Engineer: The target is the ESX secretion-associated protein EspG from Nocardia: MSESWALTDLEFKVLCDEYRQGEVPDPFTFTSRTRMADDYAFEVSETRRAMRTRFGGELGGFGGALAKPDIVVTLQAWDDQDFDNPKARTRAYAIRQRARGFVVTQRPGETMDHSGGFDIVGCDPRALADTVLGLVPFARAGRLPDMPIPDPAVVTDRGHGPGLSFISDNDDDYSSAYTATFLNTPATGTGYVQVTQGRSKFGPRGIVEMGLLWRDLPDDGRYVIPLGQPEPSATAMGTKRMIEWVDEQVAVVVARLDRNMETEE

The starting nanobody is: EVQLVESGGGLVQPGRSLTLSCAASGFTFVIAPLGWYRQAPGKQRELVAAIILGGTSYADSVKGRFTISRDNAKNSIYLQMNSLRPEDTALYYCARLRLSGKKNDALYWGQGTQVTVSS

Analyst: All structures and outcomes here are computed rather than measured, so real binding may differ.

Engineer: Numbering each chain sequentially, does the binder edit Ser57 to Thr, in CDR2, compromise recognition of the target?

Analyst: Yes, predicted recognition is compromised. Serine rests against the target's Phe83, and threonine keeps that contact while adding a hydrogen bond to neighbouring Asp84. The contacts don't explain the decline. The starting design remains the parent, the best design so far.

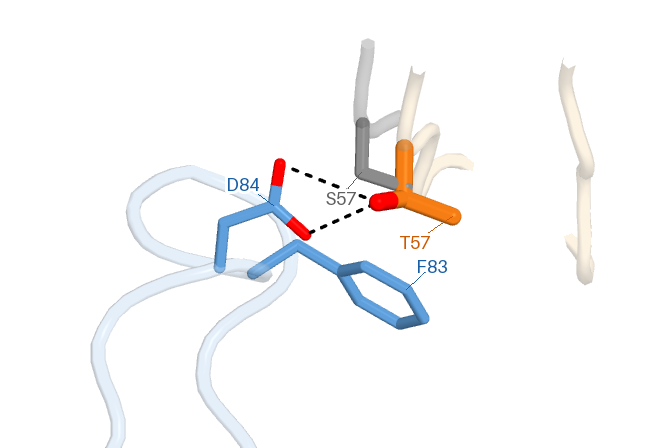
Binder Ser57 to Thr, with the old side chain gray, the new one orange and target Phe83 and Asp84 blue. In every panel, a dashed line is a polar contact in that particular model; some don't hold up in repeat predictions, and the text doesn't count them.

Engineer: Does Arg98 to Asn, in CDR3, leave the target bound more firmly than the parent does?

Analyst: No, far less firmly in the prediction, so the edit is dropped. Arginine only grazes the target's Asp26, whereas asparagine hydrogen bonds to it. A positive charge near that acidic residue may be worth more than the new bond.

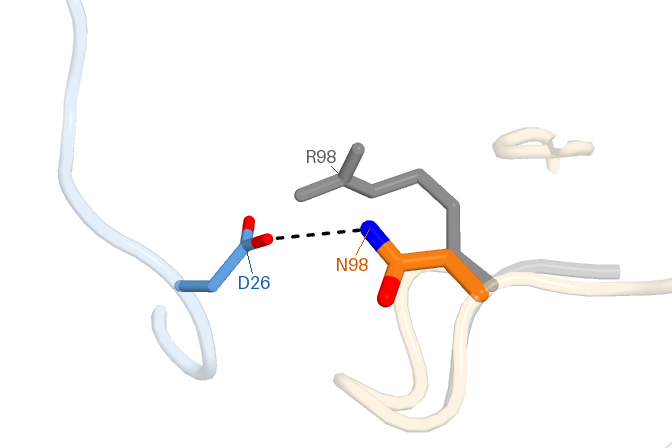
Binder Arg98 to Asn beside target Asp26.

Engineer: Does binding get worse or better with Gly54 to Asn in CDR2 and Leu99 to Ile in CDR3?

Analyst: Most likely neither, as modelled. Glycine hardly reaches the target's Asp80, while asparagine lies against it and hydrogen bonds to target Arg215. Isoleucine, as large and hydrophobic as leucine, keeps the contact with target Tyr192 and adds Leu227. The extra contacts bring no clear gain, and the parent stays.

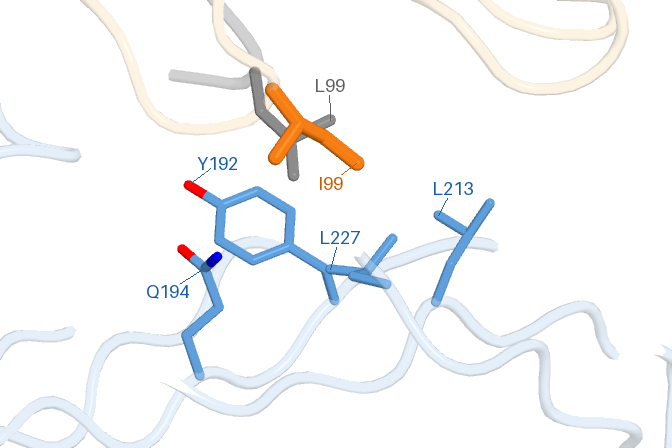
Binder Leu99 to Ile among target Tyr192, Gln194, Leu213 and Leu227.

Engineer: True or false: relative to the parent, Gly54 to Arg in CDR2 with Lys103 to Arg in CDR3 would favor binding.

Analyst: True, by prediction, and both edits are carried forward. Arg54 reaches the target's Asp80, Asn184 and Pro186 and hydrogen bonds to the Asn184 backbone, although it nears the like charge of target Arg215. Arg103 preserves lysine's salt bridge with target Asp113, and binder Phe29 leaves target Pro152. The new contacts suggest position 54 matters more, but this step doesn't separate the edits.

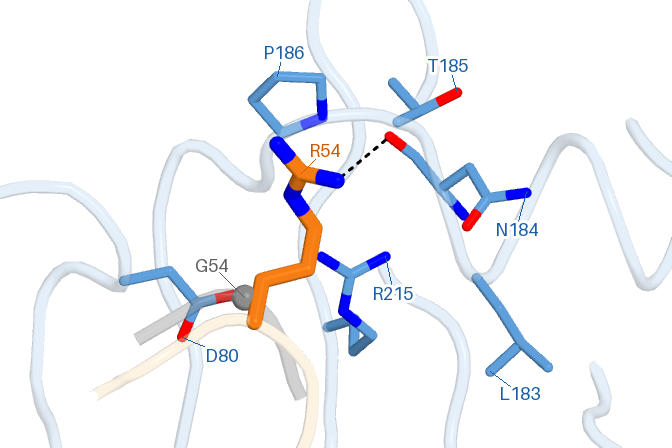
Binder Gly54 to Arg near target Asp80, Asn184, Pro186 and Arg215.

Engineer: Do Pro33 to Phe in CDR1 and Gly55 to Leu in CDR2 compromise recognition?

Analyst: No, predicted recognition improves, and this becomes the parent. Where glycine only skims the target's Asp80 and Phe83, leucine settles against both and against Trp78, plausibly burying aromatic surface. Phe33, like the proline, has no consistent target contact, though it could contribute indirectly. Elsewhere, binder Ser100 gains contact with target Pro27 and a backbone hydrogen bond to Arg91. Binder Ile31 and Leu53 lose target Leu213, and binder Arg54 loses target Asp80.

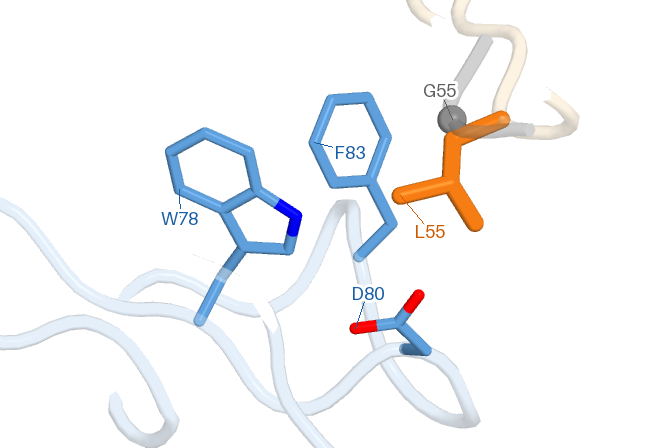
Binder Gly55 to Leu with target Trp78, Asp80 and Phe83.

Engineer: Is the target held more firmly after Leu99 to Val and Lys102 to Leu, both in CDR3?

Analyst: No, the expected hold is much weaker, and neither edit is kept. Lys102 forms a salt bridge with the target's Asp26 and a hydrogen bond to its Val24 backbone, and leucine's side chain can make neither. Val99 still touches target Tyr192 and Leu227, but its backbone hydrogen bond moves from target Gln76 to Tyr192. The binder shifts, and its Arg103 loses the salt bridge with target Asp113. Losing those charge pairs is a plausible cause, though valine may share the blame.

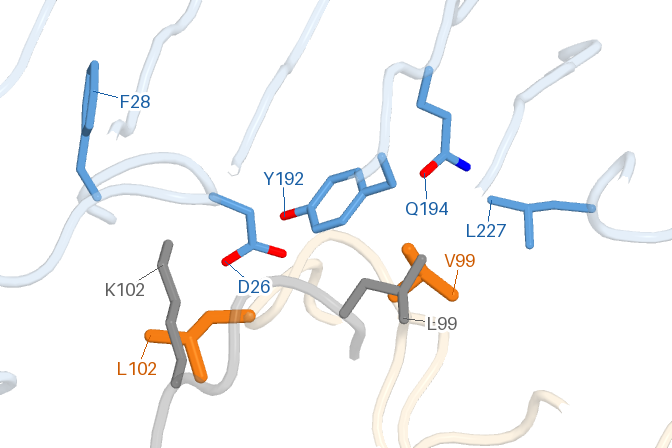
Binder Lys102 to Leu and Leu99 to Val near target Asp26, Phe28, Tyr192 and Leu227, with the old binder overlaid on the new pose.

Engineer: Is binding worse or better with Leu99 to Thr and Ser100 to Asp in CDR3?

Analyst: Far worse, the prediction says, so the parent stands. Threonine gives up leucine's backbone hydrogen bond to target Gln76 and its snug fit against Tyr192 and Leu227. Ser100 hydrogen bonds to the target's Asp26, whereas aspartate sets a negative charge beside it. Lost hydrophobic contact and charge repulsion probably both contribute.

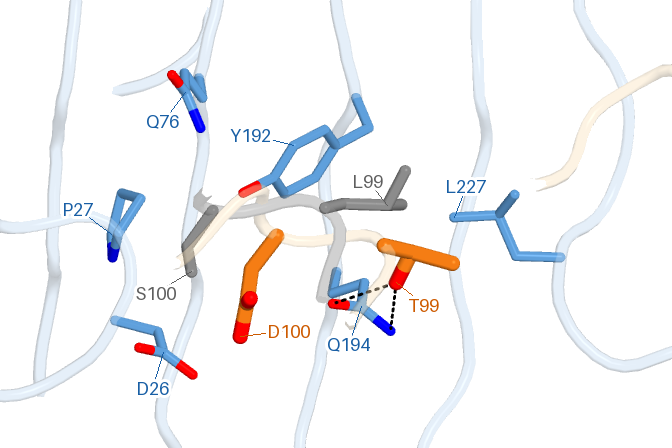
Binder Ser100 to Asp and Leu99 to Thr with target Asp26, Pro27, Gln76, Tyr192 and Leu227.

Engineer: True or false: Val30 to Leu in CDR1 with Leu99 to Val in CDR3 would favor binding.

Analyst: False; the pair is predicted to disfavor binding strongly and is discarded. Leu30 trades the target's Ile149 for Pro152 while keeping Pro150 and Leu183. Val99 again lacks the backbone hydrogen bond to target Gln76, the binder again shifts, and its Ser100 loses the bond to target Arg91. The recurrence casts suspicion on the shorter valine, although it never appears alone.

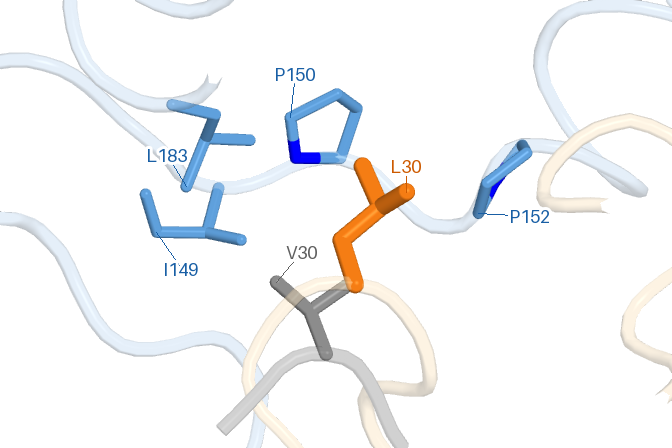
Binder Val30 to Leu among target Ile149, Pro150, Pro152 and Leu183.

Engineer: Do Ser57 to Ile in CDR2 and Leu99 to Ser in CDR3 compromise recognition?

Analyst: Yes, modelled recognition suffers badly, and the parent is unchanged. Ile57 makes fuller contact with the target's Phe83 and Asp84 than serine does. Ser99, however, only brushes target Gln76 and Tyr192 and loses Leu227. As with threonine, a small polar side chain seems a poor replacement for leucine here.

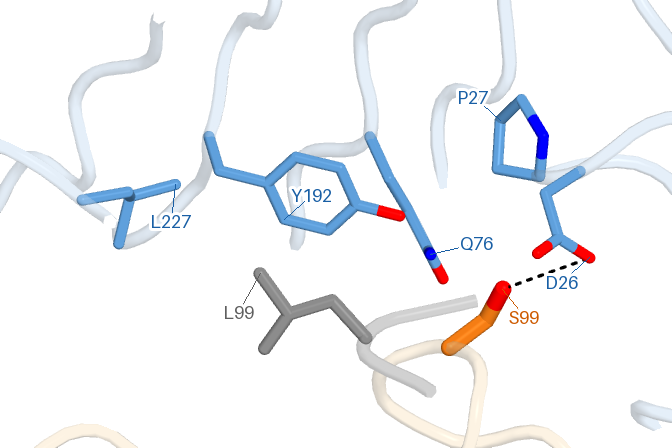
Binder Leu99 to Ser near target Gln76, Tyr192 and Leu227.

Engineer: Does Ser100 to Glu alone, in CDR3, leave the target bound more firmly?

Analyst: No, much less firmly as computed, so it is dropped. Glutamate lies against target Tyr192, abandoning serine's contacts with target Asp26, Pro27 and Arg91. Its neighbours suffer too: binder Lys102 loses its salt bridge with Asp26, and binder Leu99 its bond to target Gln76. Repulsion from Asp26 may be displacing the loop.

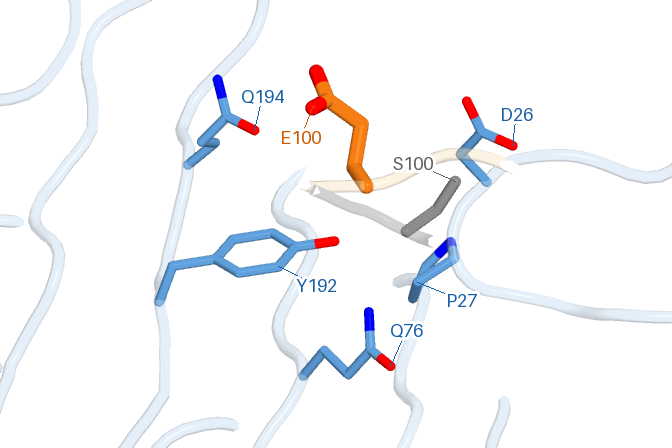
Binder Ser100 to Glu with target Asp26, Pro27, Gln76 and Tyr192.

Engineer: Does binding get worse or better with Leu53 to Ala in CDR2?

Analyst: Much worse, according to the prediction, and leucine stays. It leans on the target's Arg215, whereas alanine makes no lasting contact. The binder changes position, and its Ser100 loses the hydrogen bond to target Asp26. Arginine has a hydrocarbon stem that can support a hydrophobic neighbour, so leucine's bulk may help seat the binder.

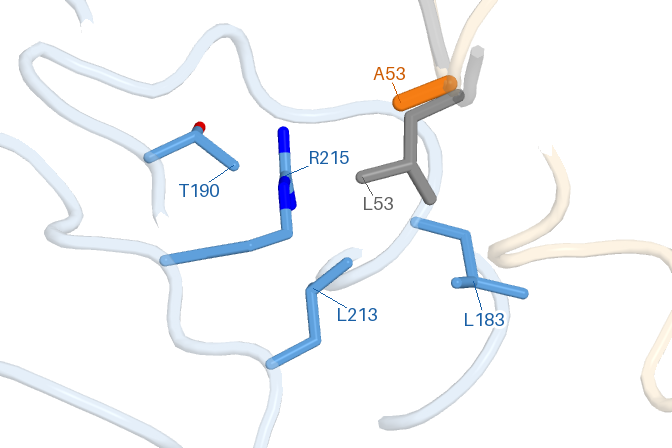
Binder Leu53 to Ala among target Leu183, Thr190, Leu213 and Arg215.

Engineer: True or false: relative to the parent, Gly101 to Met in CDR3 would favor binding.

Analyst: True, as modelled, and it joins the parent. Glycine has no stable contact, while methionine reaches the target's Trp78 and Phe83. Its flexible, nonpolar side chain probably suits those rings. Binder Phe33 also gains target Trp78, and binder Thr28 hydrogen bonds to target Asp151. In exchange, binder Val30, Ile52 and Leu99 lose target Ile149, Trp78 and Leu227, respectively.

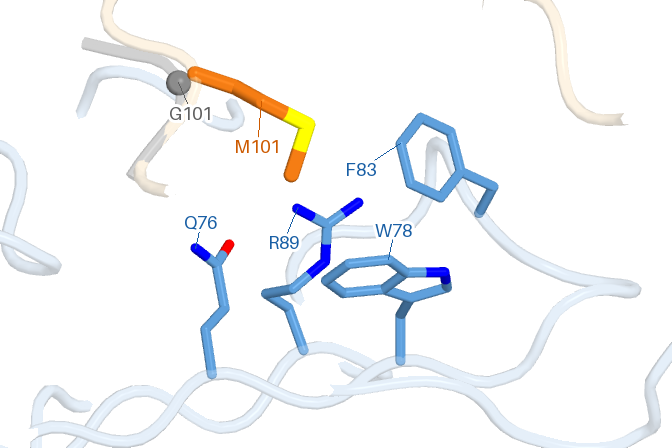
Binder Gly101 to Met with target Gln76, Trp78, Phe83 and Arg89.

Engineer: Do Arg54 to Lys in CDR2 and Arg98 to Tyr in CDR3 compromise recognition?

Analyst: Yes, predicted recognition falls sharply, so both arginines stay. Lys54 keeps the charge but leaves the target's Asn184 and Pro186 for Phe83, forfeiting the hydrogen bond. Tyr98 swaps a faint contact with target Asp26 for one with Glu209, and binder Leu99 loses its bond to target Gln76. Either edit could be responsible, though the asparagine step already suggests that removing Arg98 is costly.

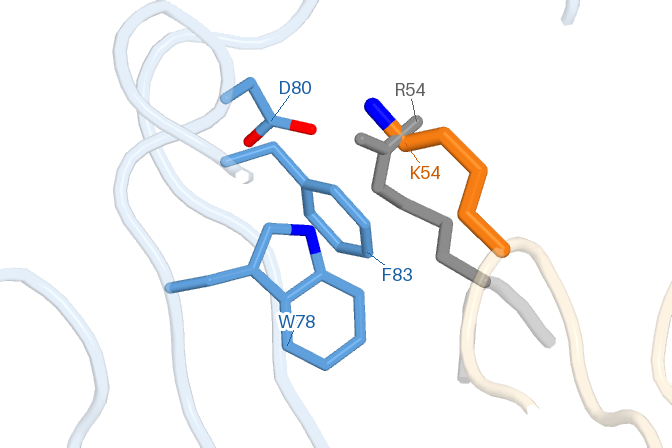
Binder Arg54 to Lys near target Trp78, Asp80 and Phe83, with the old binder overlaid on the new pose.

Engineer: Is the target bound more firmly with Phe27 to Pro and Ile31 to Met, both in CDR1?

Analyst: No, less firmly by prediction, and neither is kept. Met31 retains isoleucine's contact with target Ile225 and adds Leu213. Pro27 loses phenylalanine's light touch on target Asp151, and binder Thr28 loses its hydrogen bond to that residue. Proline's restricted backbone may reshape the loop, but its effect isn't isolated.

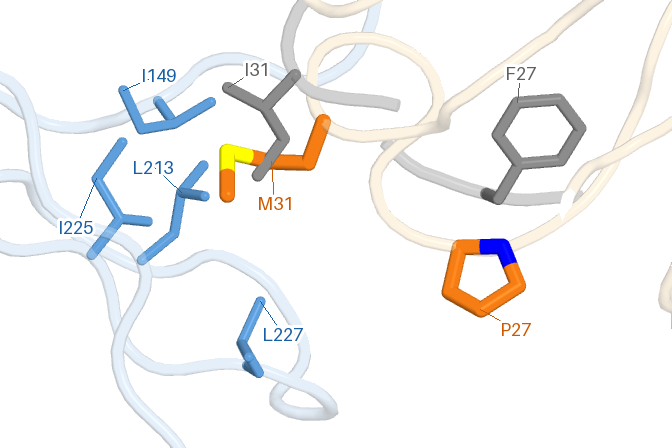
Binder Ile31 to Met and Phe27 to Pro with target Ile149, Leu213, Ile225 and Leu227.

Engineer: Is binding worse or better with Ser100 to Arg in CDR3?

Analyst: Worse, most likely, as computed, so serine stays. Arginine replaces serine's hydrogen bond to target Asp26 with a salt bridge and also bonds to the target's Val24 backbone. Binder Lys102 loses those very interactions, so arginine appears to take over its neighbour's partners rather than add to them.

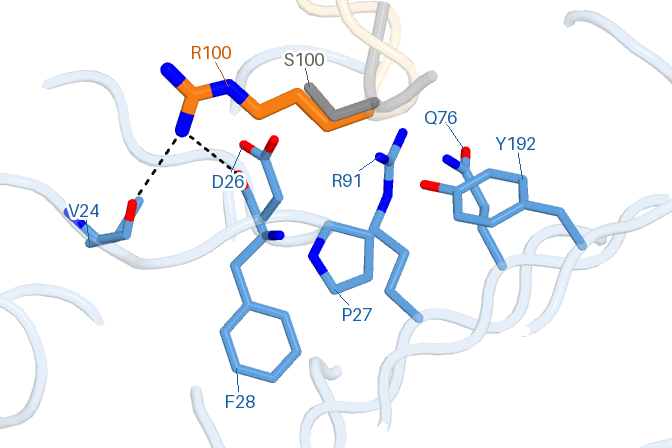
Binder Ser100 to Arg near target Val24, Asp26, Pro27 and Arg91.

Engineer: Which design is best overall?

Analyst: The one carrying Pro33 to Phe, Gly54 to Arg, Gly55 to Leu, Gly101 to Met and Lys103 to Arg. It is predicted to bind far better than the start, with a confidently modelled interface: EVQLVESGGGLVQPGRSLTLSCAASGFTFVIAFLGWYRQAPGKQRELVAAIILRLTSYADSVKGRFTISRDNAKNSIYLQMNSLRPEDTALYYCARLRLSMKRNDALYWGQGTQVTVSS

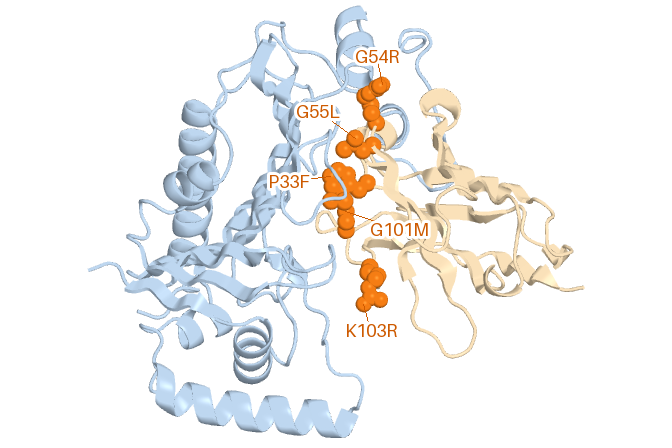
The final complex, with the target pale blue, the binder pale orange and side chains that differ from the start as orange spheres.

Engineer: What does this target want from a binder?

Analyst: The predictions favor hydrophobic cover for the target's Trp78 and Phe83, supplied by binder Phe33, Ile52, Leu55 and Met101, though only methionine's benefit is isolated. They also favor binder Leu53 against target Arg215, and a leucine-sized hydrophobic side chain at binder position 99 against target Tyr192.

Around the target's Asp26, they favor a small hydrogen-bonding serine at binder position 100, flanked by positive Arg98 and Lys102. The best design also has binder Arg54 bonding to the target's Asn184 backbone, Thr28 bonding to target Asp151, and a positive residue at 103 pairing with target Asp113.

In the binder, they argue against charged residues at 100, alanine at 53, threonine at 57 and replacing Arg98. On the weaker evidence of paired edits, they also discourage smaller side chains at 99 and leucine at 102. An added contact is not enough by itself, particularly when a neighbour loses one in return.